# Substitutions in a minibinder against a Band 7 domain-containing protein

The target was a Band 7 domain-containing protein from Protostomia, possibly a single domain of it.

Target sequence: MAITIPNSLVLTKDSVTVSVDAVVYYRVSNATVSIANVENAHHSTRLLAQTTLRNIMGQRPLHEILSERESISQHMKALLDEATDSWGINVERVEM

Starting binder: SREEIKAELARLAGSAREYRELIGFVSRPARAYDRLEKELIRRGASRAEIRRARRYRRINERLVRTLKGELAEVERLMAALR

Co-folded model of the target and the binder:
């Protein structure tokens, strides 16, 4: 499954406003369905991805965002996957 | 300018709404895993089952705390612009 995070205006650590797109690829796991409602988990994963992207971008100066896209994507993937695992969602990849 | 301040307040209000929605959602699994952990301990379930429920509880509780901190910062910025 894929979630597109549309052109989000975010403020970098060095106070530059940038527009960032991201795509989050994830899969639903049946192992934890009894705790989380799958429909609500999709919506909440989208919201978490949006807020996580804004937070990660705000911790970095613009030049790091431009030069280290893959590292940032892996960091975002790890943060999202850790959080969403208990909701029955496994985040597989983040593309910026 | 007054127009720029108004636009920023609207953007911050949008962010605050998103944080509140997410806090509400994440609070549910935090409570659910808290109840599960307690029940598993009461029943004498395996250490592995108890540790898994505890880990999931802690992850969700930490996320709630982080989101509440981020919401509080948004609310502080909004107050400063008024």
């Amino acid at each position: 499954m894929a979630i597109t995070i549309p052109n989000s205006l975010v403020l970098t650590k060095d106070s530059v406003t940038v527009s960032v797109d991201a795509v989050v690829y994830y899969r639903v796991s049946n192992a934890t369905v009894s705790i989380a409602n799958v429909e609500n988990a999709h919506h909440s994963t989208r919201l978490l991805a949006q807020t996580t992207l804004r937070n990660i971008m705000g911790q970095r100066p613009l030049h790091e965002i431009l030069s280290e896209r893959e590292s940032i994507s892996q960091h975002m993937k790890a943060l999202l996957d850790e959080a969403t695992d208990s909701w029955g969602i496994n985040v597989e990849r983040v593309e910026m | 300018s007054r127009e720029e301040i108004k636009a920023e307040l609207a953007r911050l209000a949008g962010s605050a709404r998103e944080y509140r929605e997410l806090i509400g959602f994440v609070s549910r699994p935090a409570r659910a895993y808290d109840r599960l952990e307690k029940e598993l301990i009461r029943r004498g379930a395996s250490r592995a089952e108890i540790r898994r429920a505890r880990r999931y509880r802690r992850i969700n509780e930490r996320l709630v705390r982080t989101l509440k901190g981020e919401l509080a910062e948004v609310e502080r910025l909004m107050a400063a612009l008024r």

All structures and effects on binding were computed by a predictive model, and none was measured.

## 1. Y56->R and I59->V

With Y56->R and I59->V in binder helix 3, predicted binding was greatly reduced relative to the starting design, which remained the template (the best design so far). Y56 had hydrogen-bonded to target D85 and rested against D85 and S86, while I59 lay on target E82. The variant could not be placed reliably, perhaps because a flexible arginine and a shorter valine covered this helical surface less well.

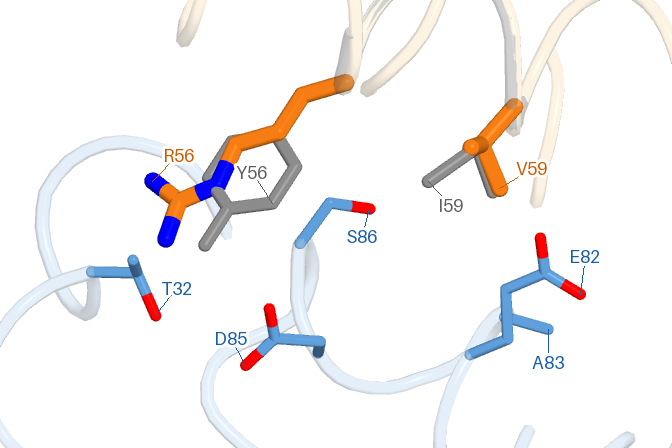
Y56->R and I59->V laid onto the earlier pose near target E82, D85 and S86, with old side chains gray, new ones orange and target residues blue. Throughout, dashed lines are the polar contacts of just the one model drawn; some don't hold up in repeat predictions, and the text doesn't count them.

## 2. G14->L and F25->L

G14->L and F25->L improved predicted binding, and this variant became the template. Loop residue G14 had made no lasting contact, whereas leucine reached target L47, Q50 and T51. In helix 2, L25 kept phenylalanine's contact with target S44 and added N40, and binder A32 met target I35. The added nonpolar surface at position 14 was a plausible cause, though neither substitution was tested alone.

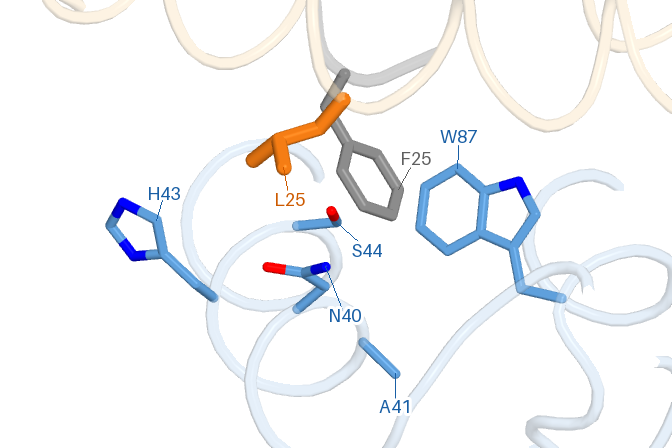
F25->L beside target N40, H43, S44 and W87.

## 3. L22->Q, L25->Y and N60->V

Predicted affinity fell sharply with L22->Q, L25->Y and N60->V, leaving the template in place. Binder L22 had touched target S44 and L47, L25 had touched N40 and S44, and N60 had hydrogen-bonded to S86 and W87. No dependable pose emerged. Glutamine made a nonpolar contact polar, tyrosine added bulk, and valine could not form side-chain hydrogen bonds; any of these may have mattered.

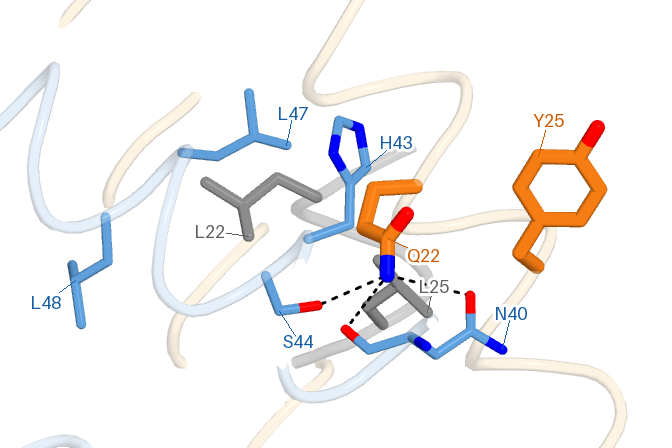
L22->Q and L25->Y near target N40, S44, L47 and L48.

## 4. Y19->P, L22->V and Y33->S

The combination of Y19->P, L22->V and Y33->S ranked far lower and was dropped. These helix 2 residues had covered target T51, S44 and L47, and I35 and S86, respectively, with Y33 also hydrogen-bonding to the S86 backbone. The variant's placement was uncertain. All the replacements were smaller, and proline may also have disturbed the helix.

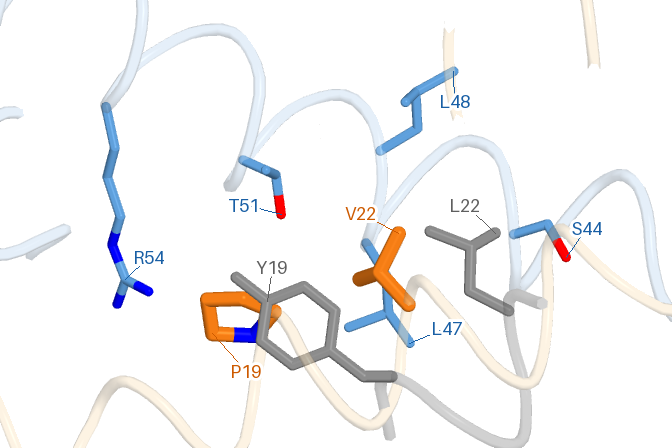
L22->V and Y19->P near target S44, L47 and T51.

## 5. L63->F

L63->F alone greatly reduced predicted binding and was not kept. The helix 3 leucine had rested on target L48. Phenylalanine retained that contact and added A83, while the backbone of binder A10 gained a hydrogen bond to target R54. These gains did not explain the result, though the rigid ring may have fitted the site poorly.

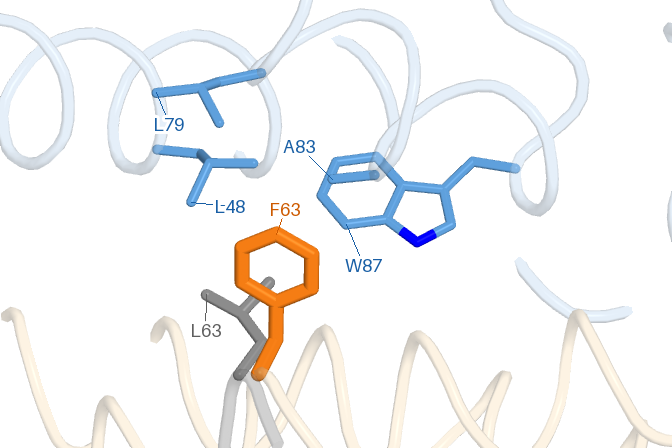
L63->F among target L48, L79, A83 and W87.

## 6. A13->Q, E18->L and N60->I

After A13->Q, E18->L and N60->I, predicted affinity fell steeply, so the template stood. Binder A13 had sat against target T51 and R54, E18 against L47, and N60 had hydrogen-bonded to S86 and W87. The model found no convincing arrangement. Possible causes included crowding by glutamine, loss of an acid near target R54, and removal of the N60 amide.

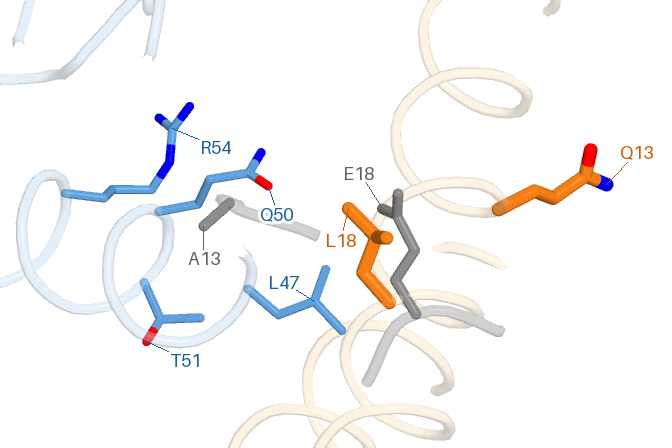
E18->L and A13->Q laid onto the earlier pose near target L47, T51 and R54.

## 7. L22->F and A32->I

A variant carrying L22->F and A32->I ranked much lower and was set aside. Binder L22 had fitted against target S44 and L47, and A32 against I35, but the variant had no trustworthy pose. Both substitutions preserved nonpolar character while adding volume, which suggested limited room at one or both sites.

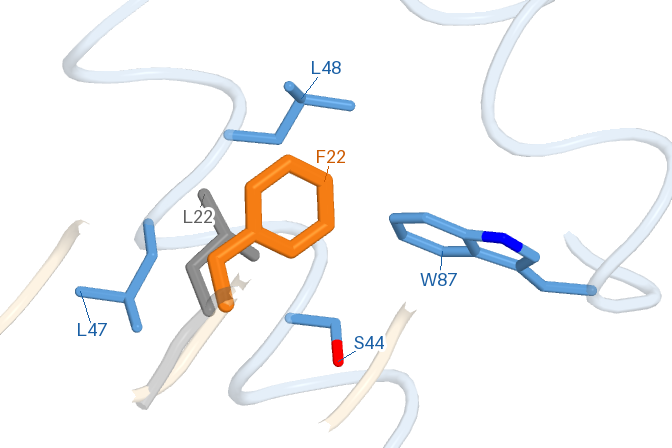
L22->F laid onto the earlier pose near target S44, L47, L48 and W87.

## 8. Y19->S and L25->V

Predicted binding was reduced by Y19->S and L25->V, and neither was retained. Serine lost the tyrosine's contact with target T51, while valine kept S44 and exchanged N40 for W87. The pose shifted: binder L22 moved from target S44 to T51, P29 reached N37, and A32 and Y33 left I35. Shorter side chains may have let helix 2 settle less favorably.

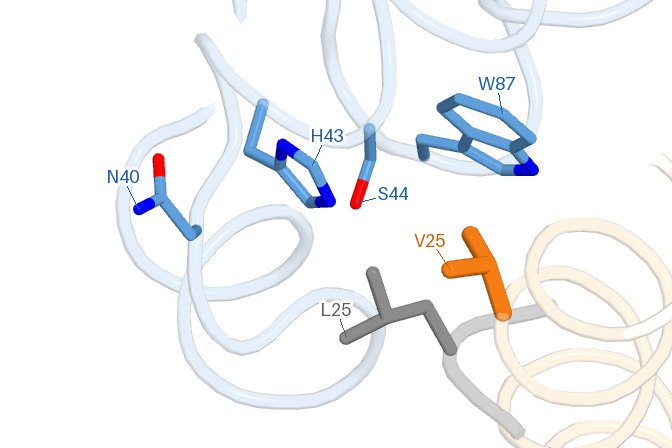
L25->V beside target N40, S44 and W87.

## 9. A10->K, L22->V and P29->D

Introducing A10->K, L22->V and P29->D caused a large fall in predicted affinity, and the template was kept. Binder A10 had lacked a consistent contact, but L22 had lain on target S44 and L47, and P29 on I35 and W87. The variant's position was unresolved. Shortening residue 22 or putting a charge beside those last nonpolar residues could have been responsible.

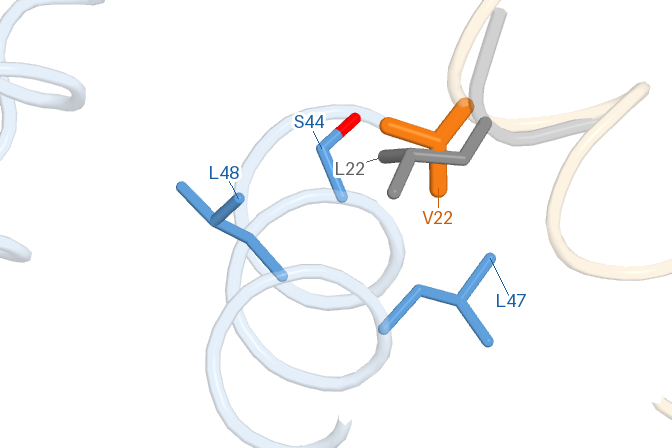
L22->V laid onto the earlier pose near target S44, L47 and L48.

## 10. R11->L

R11->L in helix 1 improved predicted binding and gave the next template. Arginine had contributed a backbone hydrogen bond to target R54; leucine instead lay against L9 on a target strand. Binder L36 replaced A32 against target I35, and binder R55 formed a salt bridge with target D85. Leucine probably suited the nonpolar strand surface, and it also removed a positive charge near R54.

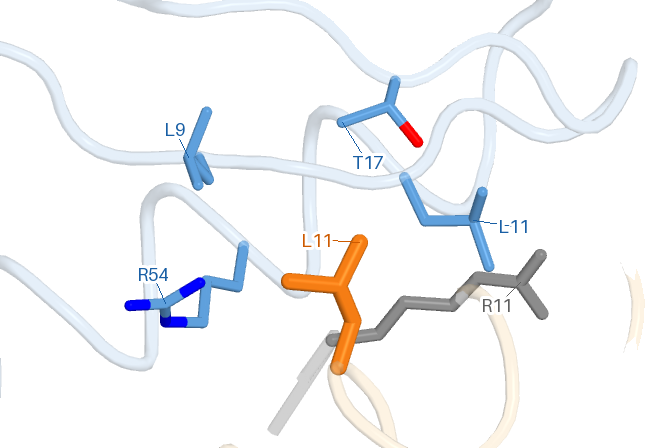
Binder R11->L near target L9, L11, T17 and R54.

## 11. L12->M, A13->P and Y56->H

Predicted affinity rose with L12->M, A13->P and Y56->H, and all were carried forward. Loop positions 12 and 13 had made no steady contact in the template. Now M12 lay on target R54, while P13 covered Q50, T51 and R54 and made a backbone hydrogen bond to Q50. H56 stayed against target D85 but lacked tyrosine's hydrogen bond and its S86 contact.

The pose shifted, restoring binder L14 to target L47, Q50 and T51. Binder E18 lost a salt bridge with R54, and V26 and P29 drew away from W87. Proline may have stiffened the loop in a useful shape, although no substitution was isolated.

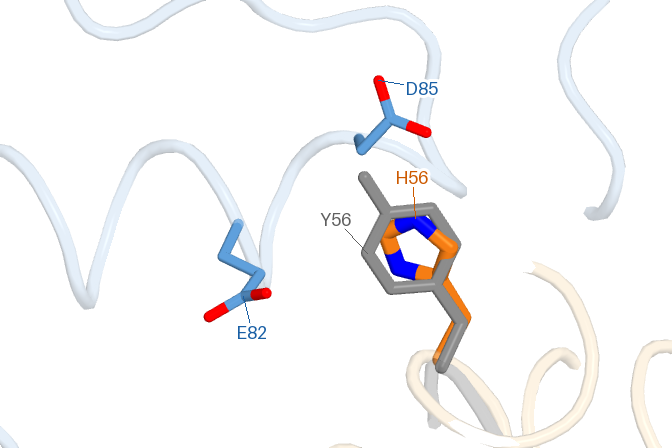
Y56->H near target E82 and D85, with the old binder laid onto the new pose.

## 12. Y33->Q and L36->V

Y33->Q with L36->V ranked far below the template and was discarded. Binder Y33 had spanned target I35 and S86, and L36 had only grazed I35; neither replacement held a contact. Binder R28 also lost its hydrogen bond to the target N37 backbone. Loss of the broad aromatic ring seemed the likelier cause, given how little L36 had touched.

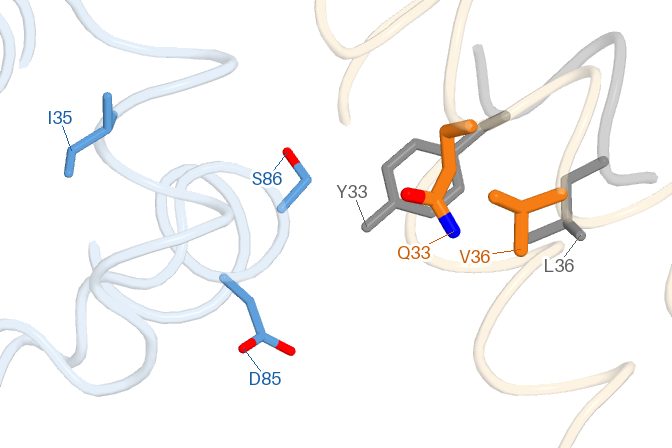
Y33->Q and L36->V near target I35, D85 and S86.

## 13. P13->I and V26->Q

Predicted binding was strongly reduced with P13->I and V26->Q, which were not adopted. Binder P13 had nestled against target Q50, T51 and R54, whereas V26 merely brushed W87. No reliable complex was obtained. Isoleucine may have reshaped the loop, though a polar glutamine beside the tryptophan could also have contributed.

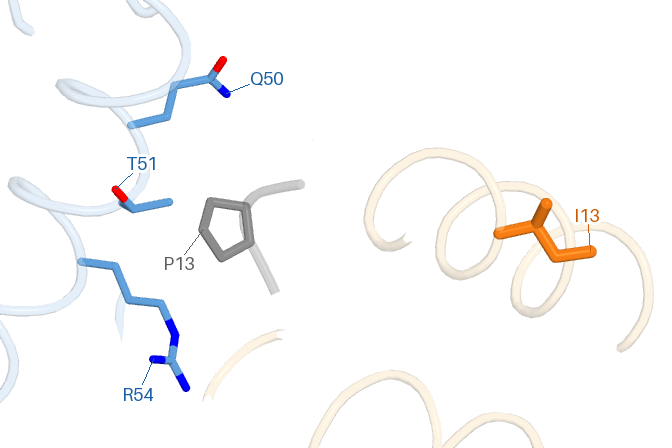
P13->I laid onto the earlier pose near target Q50, T51 and R54.

## 14. E21->R and L63->F

The pair E21->R and L63->F ranked lower, and the template stayed. Binder E21 had hydrogen-bonded to target H43 and touched L47; arginine bonded to S44 instead. F63 extended from target L48 to L79 and A83, but binder P13 lost its hydrogen bond to Q50, L25 left S44, and Y33 left S86. As in variant 5, extra phenylalanine contacts brought no net predicted benefit, although here the charge reversal shared any responsibility.

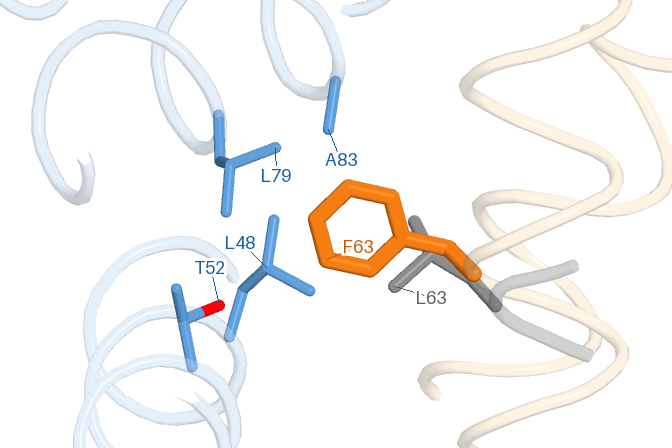
L63->F among target L48, T52, L79 and A83.

## 15. T66->Q and E70->V

With T66->Q and E70->V in helix 3, predicted affinity fell markedly, and both were rejected. Binder E70 had formed a salt bridge with target R54 and a hydrogen bond to N55, which T66 only skimmed. Neither new residue engaged the target. Binder M12 also left R54, while V26 and P29 regained W87. Losing the carboxylate probably weakened the modelled hold around R54.

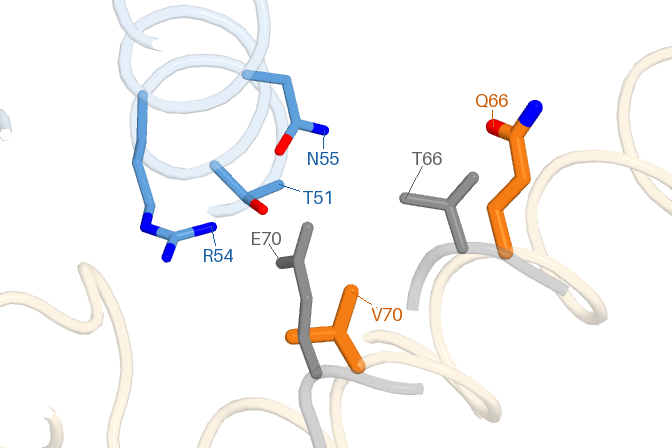
E70->V and T66->Q near target T51, R54 and N55.

## 16. E21->D

The single substitution E21->D reduced predicted binding and was not carried forward. Aspartate kept the charge but lost glutamate's hydrogen bond to target H43 and its contact with L47. Farther along helix 2, binder R28, P29 and Y33 lost target N37, A36 and I35, respectively. Side-chain reach therefore appeared to matter, since the same charge alone was not enough.

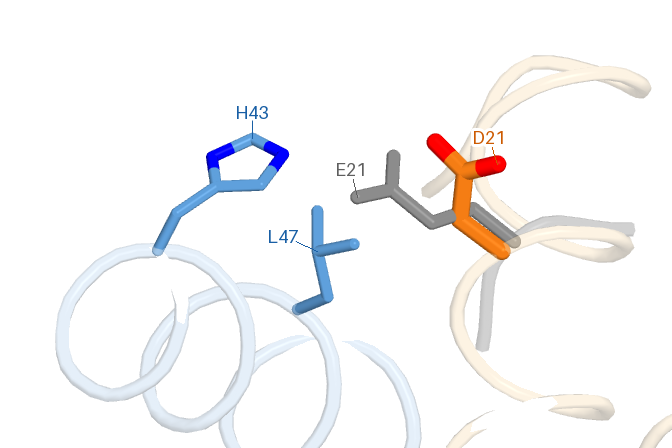
E21->D beside target H43 and L47.

## 17. L14->F

L14->F ranked far lower, so leucine was retained. It had fitted against target L47, Q50 and T51, whereas the phenylalanine variant could not be positioned with confidence. This isolated substitution suggested that the site accommodated a branched aliphatic chain better than a larger, flat ring.

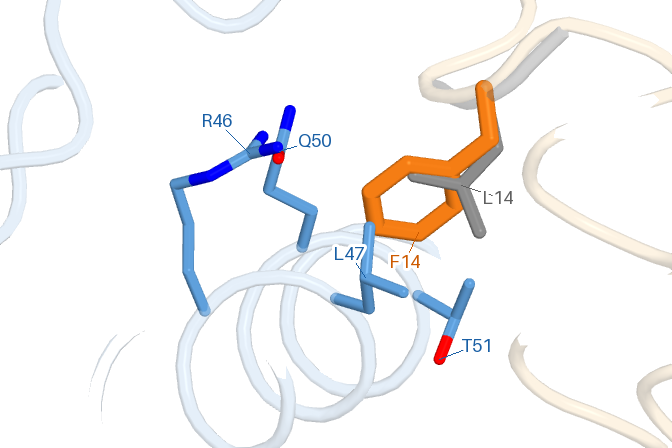
L14->F laid onto the earlier pose near target R46, L47, Q50 and T51.

## The best design and what the target favors

Variant 11 was the best overall, ranking far above the start with a confidently predicted interface. It carried R11->L, L12->M, A13->P, G14->L, F25->L and Y56->H.

Final binder: SREEIKAELALMPLSAREYRELIGLVSRPARAYDRLEKELIRRGASRAEIRRARRHRRINERLVRTLKGELAEVERLMAALR

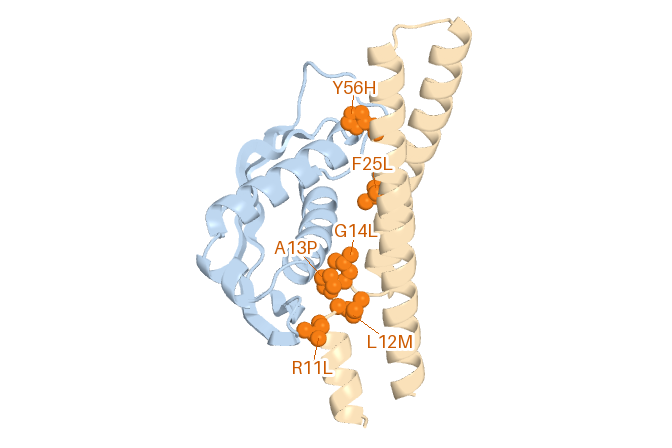
The final complex, with the target pale blue, the binder pale orange and side chains that differ from the start as orange spheres.

The predictions favored closely fitted nonpolar side chains along the target helix bearing L47, L48 and T51. Binder P13, L14, Y19, L22, L63 and L67 covered this stretch, with L25 beside target S44 and W87. Leucine at binder position 11 extended the interface to target L9 and L11, while A32 and aromatic Y33 covered target I35.

Around this core, they favored polar side chains with enough reach: binder E21 for target H43, E18 for R46, and E70 for R54 and N55. Binder R52 and R55 complemented acidic target D85 and E82.

The clearest changes to avoid were phenylalanine at binder position 14 or 63 and aspartate at 21, each unfavorable alone. Every variant replacing Y19, L22, Y33, N60 or E70 also ranked lower, but always alongside other substitutions, so the predictions supported keeping those residues more tentatively.